# Supplementary note: substitutions in a nanobody against the antitoxin HicB

## The target and its site

The target is HicB from *Brevibacterium*, the antitoxin that neutralises the toxin HicA in a bacterial toxin–antitoxin pair. The sequence used here may be a single domain of the protein.

Target, HicB: MKRVIAAKAYRDGKWWTFEIPDLGMPTPSGSGATMKPVGQAKTASKVAQEAQDLAASWVDGDPDDFEVAVQFVLPERIELIQQRAEELEVRGRADLHEAAELRRQTVRGLLKGGVSQVDAATVLGLSRQRVQQLA

The binder is a nanobody, a single antibody domain that contacts its target mainly through three loops, CDR1 to CDR3. Residues in both chains are numbered sequentially along the sequences shown.

Starting nanobody: QVQLQESGGGLVQPGGSLRLSCAASGSVSSIRITGWYRQVPGKERELVATITDRGTIGFADSARGRFTISRGNAKNTVYLQMNNLKPEDTAVYYCWSLLRGTRGSNTWGQGTQVTVSS

Backbone model:
Amino acid sequence: MKRVIAAKAYRDGKWWTFEIPDLGMPTPSGSGATMKPVGQAKTASKVAQEAQDLAASWVDGDPDDFEVAVQFVLPERIELIQQRAEELEVRGRADLHEAAELRRQTVRGLLKGGVSQVDAATVLGLSRQRVQQLA
Amino acid sequence: QVQLQESGGGLVQPGGSLRLSCAASGSVSSIRITGWYRQVPGKERELVATITDRGTIGFADSARGRFTISRGNAKNTVYLQMNNLKPEDTAVYYCWSLLRGTRGSNTWGQGTQVTVSS
Repeated sequence: MKRVIAAKAYRDGKWWTFEIPDLGMPTPSGSGATMKPVGQAKTASKVAQEAQDLAASWVDGDPDDFEVAVQFVLPERIELIQQRAEELEVRGRADLHEAAELRRQTVRGLLKGGVSQVDAATVLGLSRQRVQQLA
Repeated sequence: QVQLQESGGGLVQPGGSLRLSCAASGSVSSIRITGWYRQVPGKERELVATITDRGTIGFADSARGRFTISRGNAKNTVYLQMNNLKPEDTAVYYCWSLLRGTRGSNTWGQGTQVTVSS
């Protein structure tokens, strides 16, 4: 089973700079500061591979023994836009779920009142198959 | 058992360049990572650049774009090319290597002074 390690990556100029904080070691000064692996990759897709290689060299291991989980750090403004989009998507899925439940209630209400499935389909503008599914 | 010897430090004007060398001797095949750190008196040593045995290169923010790290053909010498030097780059520069074996096995050179002054 591969050891999973976290890498933190951010865009800086033309490079993706990444670091592997969990592999830090004490500095020779001994005052609590740590030296941690730091590297750079030209493209975001190469960050995981480069971090994997760096981790292996840092611990004297085989790159194939590691799986790197990369956290890409976005500028705050971009992160807020991403969060807002996610919130809207969640709300939209909840709204669609509620609408589906209300459509089911509509079909079932008509059927309980004695309307046939064929007539319910006509009244609601649905296929007979759809009315049967919602019953 | 690896010994590191830095060279190439000196006095340079702002905007100038220096090339530091780190020559390794002893069990050089045991070196996994070589790096340059620097220290201003009263502060902790800080990372400048690293190069791994697999060729992965990293730089501190202060060095990126101005410094280059490379390894000689025989793999026993690592170079730090420093361009567009600024007074803030004044420090003692240390070569450091992480060695094969138990984690935390490492060694430092004695340091070479870099002074950037008009």

The structures and the effects on binding given below all come from computer prediction, and none has been tested at the bench.

The site on HicB combines a helix carrying E50, D53, S57 and W58, a loop at D60, a strand at V38 to Q40, and a patch around M25 and M35. It is rich in acidic groups but also offers exposed hydrophobic surface. In the starting model, the binder's R32 and R100 lie at D60, its R64 pairs with D12, and its W96 and L98 cover W58. Each mutant below is compared with the template, meaning the best design so far.

## The E50 helix and the D60 loop

The first mutant is T56L/R100L/R103G. In the template, T56 in CDR2 hydrogen-bonds to the target's E50. In CDR3, R100 forms a salt bridge with D60, and R103 hydrogen-bonds to the backbone of L23 and G24. Introducing these three substitutions is predicted to lower binding to the target by a wide margin, so the starting design remains the template. The model gives no reliable placement for the new side chains. A likely factor is that leucine can neither hydrogen-bond to E50 nor pair with the charge of D60, though the three changes cannot be separated.

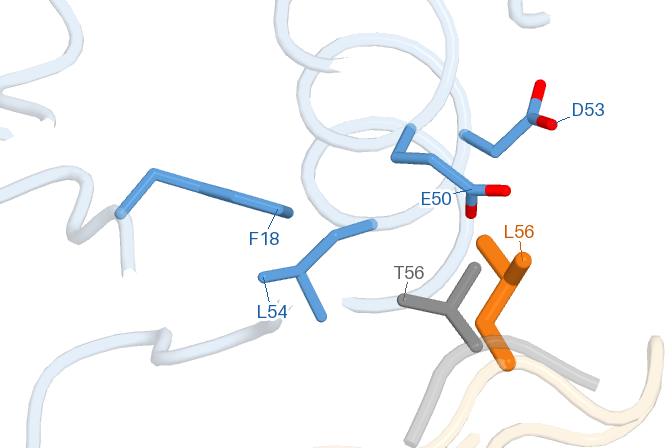
Close-up of T56L near target residues F18, E50, D53 and L54, with the old side chain in gray, the new one in orange and the target in blue; the mutant is laid onto the earlier design's pose. In every panel, a dashed line is a polar contact in that particular model; only those that persist from model to model count as bonds in the text.

## CDR2 at the strand and the helix

The next mutant carries one substitution, G58R. G58 sits in CDR2 beside the target strand, making only slight contact with V38, G39 and Q40. When G58R is introduced into the template, predicted binding to the target is weakened, and the glycine stays. Where the arginine would settle is unclear from the model. The probable difficulty is size, since a long side chain replaces none at all right beside the strand.

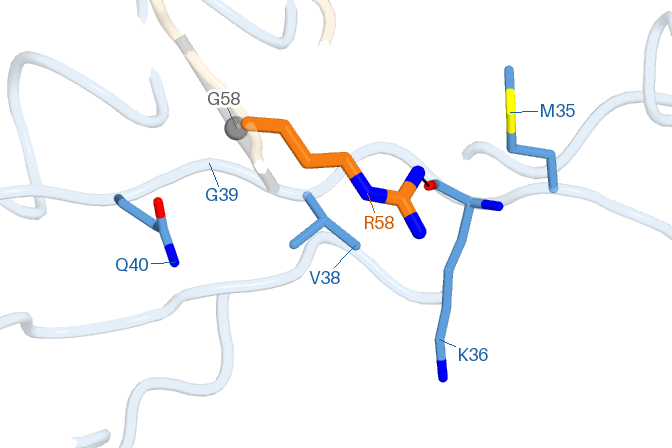
Close-up of G58R beside target residues M35, K36, V38, G39 and Q40.

T34V/D53F/T56S follows. T34, in CDR1, has no steady contact with the target. The binder's D53, in CDR2, hydrogen-bonds to S57 on the helix, and T56 does the same to E50. Relative to the template, this mutant is predicted to bind worse, and none of its changes is kept. Its new contacts cannot be read with confidence. Phenylalanine cannot replace the hydrogen bond from D53 to S57, which may contribute to the loss, but the mutant does not isolate that change.

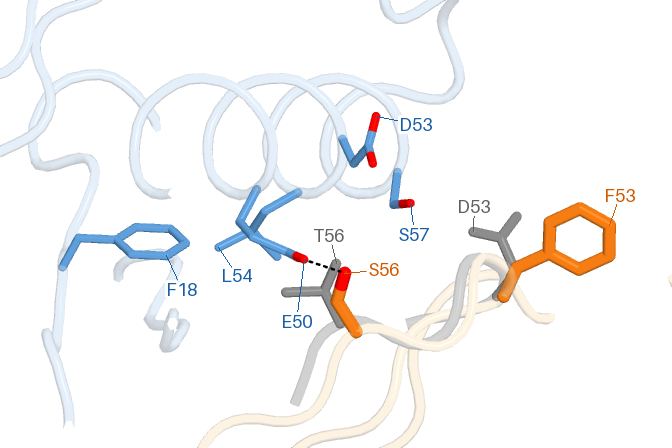
Close-up of T56S and D53F near target residues F18, E50, D53, L54 and S57.

## CDR1 and CDR3 around W58

R32D/T50S/L98G reaches into all three loops. R32 in CDR1 hydrogen-bonds to the backbone of S57 and W58 and lies against D60. T50 in CDR2 only grazes V38, while L98 in CDR3 packs against M25 and W58. Relative to the template, the predicted affinity of this binder for HicB is lowered, and greatly so; the template stands. The altered interface is not modelled with any certainty. R32D places a negative charge where the target is already acidic, and L98G removes a hydrophobic side chain, so either could plausibly do harm.

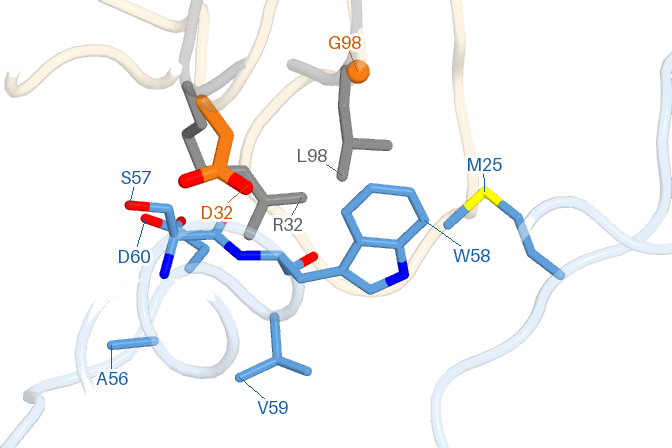
Close-up of R32D and L98G, laid onto the earlier design's pose, near target residues M25, A56, S57, W58, V59 and D60.

W96G tests a single CDR3 position. The template's W96 packs against the target's M35 and W58. If W96G is applied to the binder, binding is expected to go down, and the tryptophan is retained. The glycine has no steady contact with HicB. The simplest inference is that a large aromatic surface is lost from a hydrophobic part of the site, with nothing to replace it.

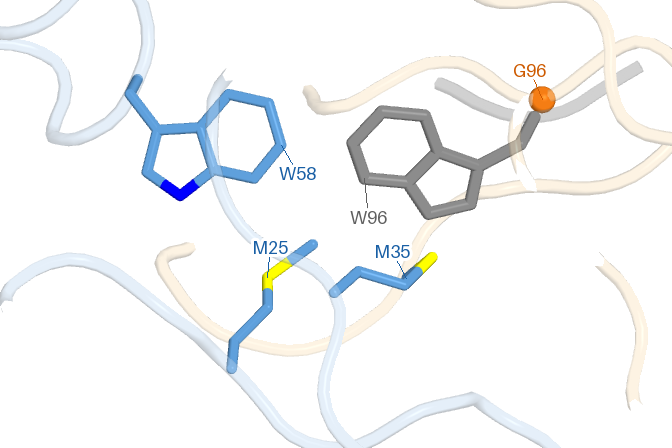
Close-up of W96G near target residues M25, M35 and W58.

R32W/G58V/L98Y revisits three positions with other side chains. R32 still touches S57, W58 and D60, G58 lies lightly along the strand, and L98 covers M25 and W58. Introducing this trio is predicted to lower binding to the target severely, so all three original residues remain. The model does not fix the new side chains in place. Tryptophan at 32 gives up the positive charge facing D60, one plausible cost among three simultaneous changes.

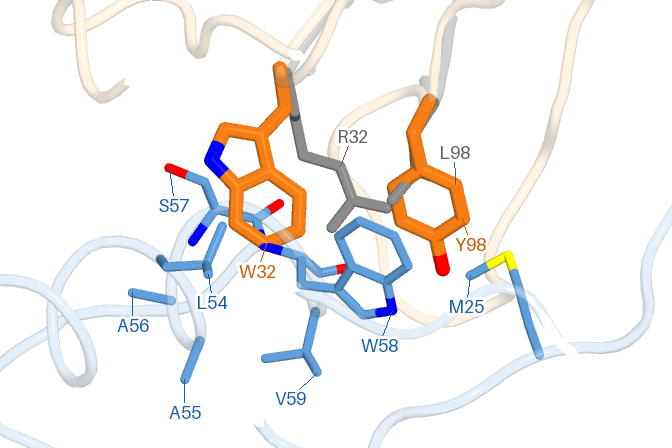
Close-up of R32W and L98Y, laid onto the earlier design's pose, near target residues M25, L54, A55, A56, S57, W58 and V59.

F59W/L98R pairs a CDR2 change with one in CDR3. F59 makes slight contact with V38 and Q40, and L98 packs against M25 and W58. When F59W/L98R is introduced into the template, predicted binding to the target is improved, and both substitutions are carried forward. W59 now packs against W15 and Q40, and its backbone hydrogen-bonds to Q40. R98 keeps the contacts with M25 and W58 while its side chain adds a hydrogen bond to the backbone of W58. These added contacts may account for the gain, although the share of each substitution is unknown.

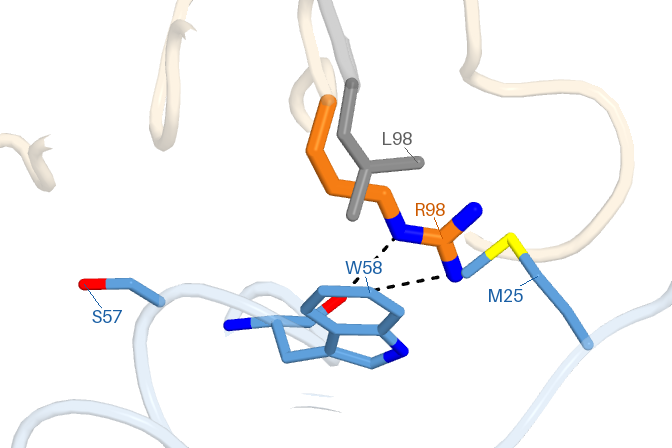
Close-up of L98R near target residues M25, S57 and W58.

## The helix from E50 to W58, and D60

T56N is a lone substitution in CDR2, where T56 hydrogen-bonds to E50. Relative to the template, T56N is predicted to bind better, and N56 joins the template. Asparagine keeps the hydrogen bond to E50, while the neighbouring I57 loses its backbone-to-backbone hydrogen bond with Q40. The listed contacts therefore do not explain the improvement.

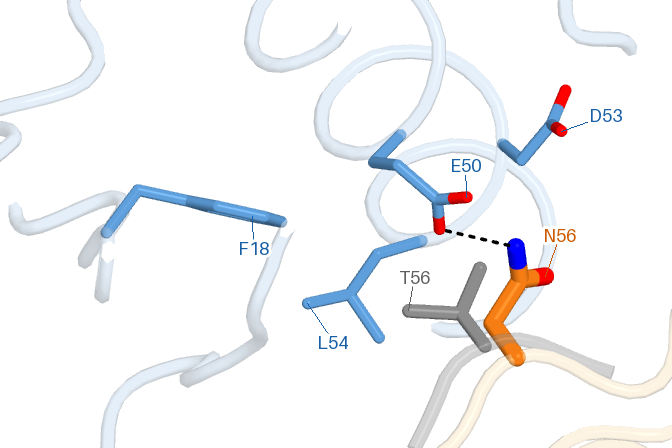
Close-up of T56N near target residues F18, E50, D53 and L54.

D53L/R98M/G101P alters three residues that face the helix and the loop after it. The binder's D53 hydrogen-bonds to S57. R98 packs against M25 and W58 and hydrogen-bonds to the backbone of W58, and the backbone of G101 hydrogen-bonds to D60. Relative to the template, the predicted affinity of this binder for HicB is lowered by a large amount, and the template does not change. No dependable contacts emerge for the replacements. Both leucine and methionine lack the polar groups that made the earlier hydrogen bonds, which may be part of the cause.

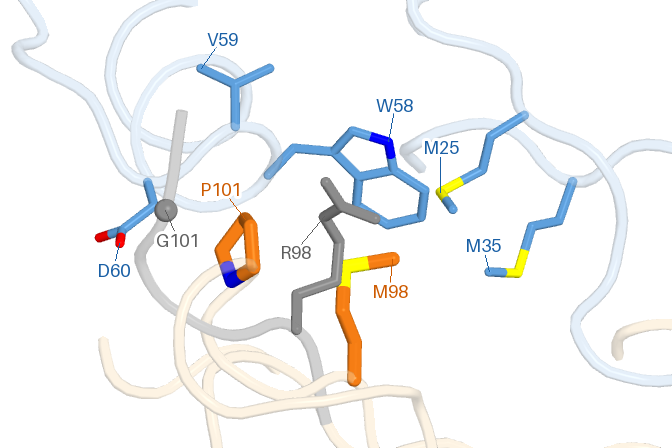
Close-up of R98M and G101P near target residues M25, M35, W58, V59 and D60.

I33F/R54F places two phenylalanines against the same helix. I33, in CDR1, packs against S57 and W58; R54, in CDR2, forms a salt bridge with the target's D53 and also packs against P63. If I33F/R54F is applied to the binder, binding is expected to go down steeply, so I33 and R54 stay. The new rings have no trustworthy placement. Losing the positive charge opposite the target's D53 is a reasonable explanation, but the effect of I33F is not separated from it.

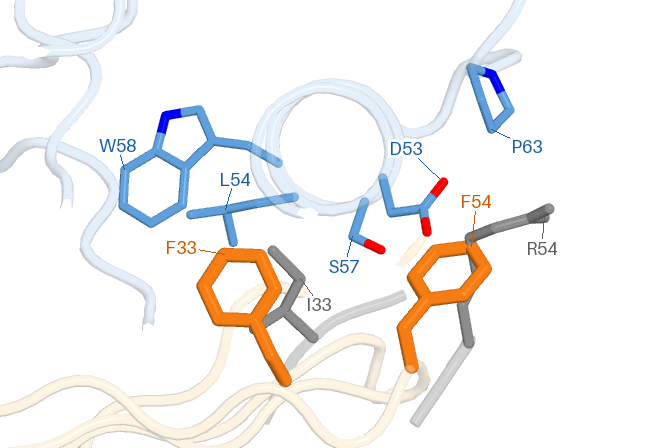
Close-up of R54F and I33F near target residues D53, L54, S57, W58 and P63.

## CDR2 along the V38–Q40 strand

G58S returns to the glycine beside the strand, with its light contacts to V38, G39 and Q40. Introducing G58S is predicted to lower binding to the target strongly, and G58 remains. The serine does gain a side-chain hydrogen bond to the backbone of V38, but the binder's D61 loses its hydrogen bond to Y10. One inference is that even a small side chain here disturbs the neighbouring fit by more than its own contact repays.

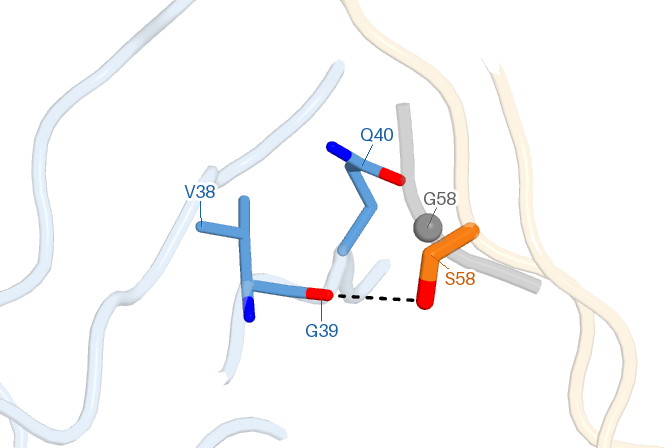
Close-up of G58S beside target residues V38, G39 and Q40.

N56T/W59F restores the starting residues at two CDR2 positions. N56 hydrogen-bonds to E50; W59 packs against W15 and Q40 and hydrogen-bonds to Q40 through its backbone. When N56T/W59F is introduced into the template, predicted binding to the target is weakened, and N56 and W59 are kept. Both hydrogen bonds persist, I57 regains its backbone pairing with Q40, and W96 and N106 gain contact with M25. Against these gains, the smaller F59 no longer packs against W15 and Q40, which may matter more.

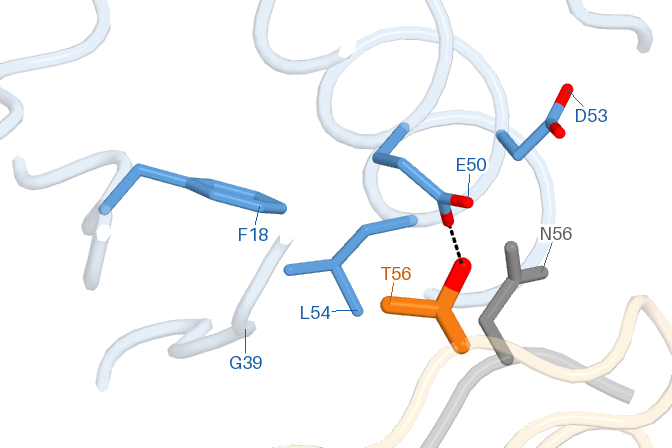
Close-up of N56T near target residues F18, G39, E50, D53 and L54.

N56K/W59F/R100Y changes the same two positions and adds one in CDR3. N56 bonds to E50, W59 covers W15 and Q40, and R100 forms its salt bridge with D60. Relative to the template, this mutant is predicted to bind much worse, and it is set aside. The model leaves the three new side chains unresolved. Tyrosine at 100 cannot supply the positive charge that faces D60, a likely contributor, though the result belongs to the three changes together.

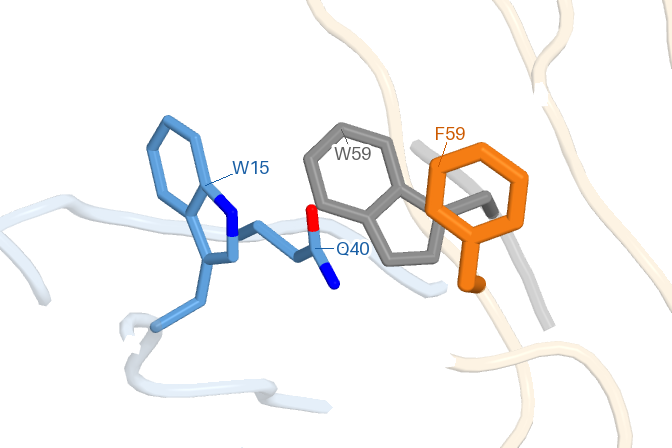
Close-up of W59F near target residues W15 and Q40.

D53F/W59F combines two phenylalanines in CDR2. The binder's D53 hydrogen-bonds to S57, and W59 packs against W15 and Q40. Relative to the template, the predicted affinity of this binder for HicB is lowered heavily, and D53 and W59 both remain. Neither ring is confidently placed. The mutant exchanges a polar, charged group for a hydrophobic one at 53 and trims the aromatic surface at 59, and either change could be responsible.

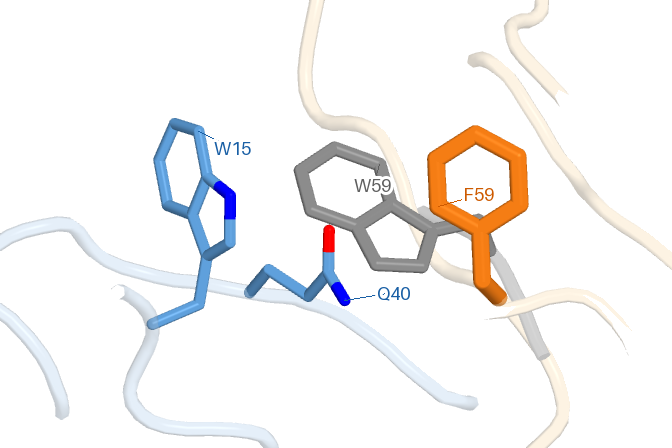
Close-up of W59F near target residues W15 and Q40.

## CDR1, CDR2 and CDR3 together

I33V/I57Y/R103E touches every loop. I33 packs against S57 and W58, I57 lies lightly against G39 and Q40, and R103 has no steady contact in this template. If I33V/I57Y/R103E is applied to the binder, binding is expected to go up, and all three substitutions are adopted. V33 still packs against S57 and W58, Y57 touches the strand as lightly as before, and E103 stays free of steady contact. The visible gains lie at unchanged residues: D61 packs against Y10, W96 reaches M25, and R98 hydrogen-bonds to the backbone of V59. Why the substitutions would bring these about is not clear from the contacts.

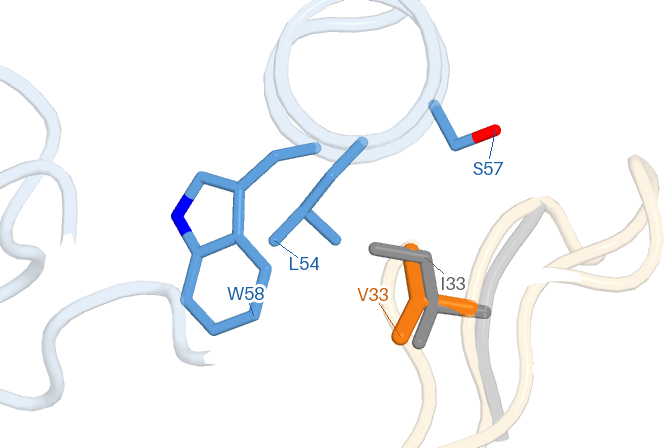
Close-up of I33V near target residues L54, S57 and W58.

## The resulting design

This last mutant is the best design overall, predicted to bind far better than the starting nanobody. It carries I33V, T56N, I57Y, F59W, L98R and R103E.

Final nanobody: QVQLQESGGGLVQPGGSLRLSCAASGSVSSIRVTGWYRQVPGKERELVATITDRGNYGWADSARGRFTISRGNAKNTVYLQMNNLKPEDTAVYYCWSRLRGTEGSNTWGQGTQVTVSS

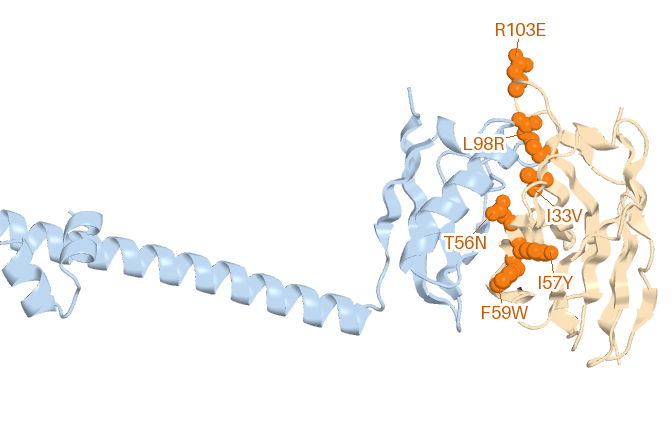
The whole final complex, with the target in pale blue, the binder in pale orange and the side chains that differ from the start shown as orange spheres.

## What this site wants from a binder

The predictions favor positive charge opposite the acidic groups of HicB. In the final model, R32 and R100 pair with D60, R54 with the target's D53, and R64 with D12. Every mutant that removes the arginine at 32, 54 or 100 is predicted to bind far worse, although always alongside other changes.

Around M25, M35 and W58, the predictions favor broad side chains. W96 has the clearest support, because W96G was tried alone. At 98, arginine is the favored choice, combining packing with hydrogen bonds to the target's backbone; glycine, tyrosine and methionine all appear in poorly ranked combinations.

Along the helix, small polar or acidic groups suit CDR2. Asparagine at 56 is favored over threonine by a single substitution, and aspartate at 53 is the safer choice, since leucine and phenylalanine there occur only in mutants predicted to be weaker. At 33, a compact hydrophobic residue, isoleucine or valine, is compatible with good predicted binding, while phenylalanine remains doubtful.

Beside the strand, glycine at 58 should be left alone: arginine and serine each lower predicted binding by themselves, and valine does so in company. Tryptophan at 59 is favored over phenylalanine, though never in isolation. Positions 57 and 103 appear more permissive, on the evidence of one combined mutant. The main things to avoid are hydrophobic replacements for residues that bond to the acidic helix and loop, and any side chain at 58.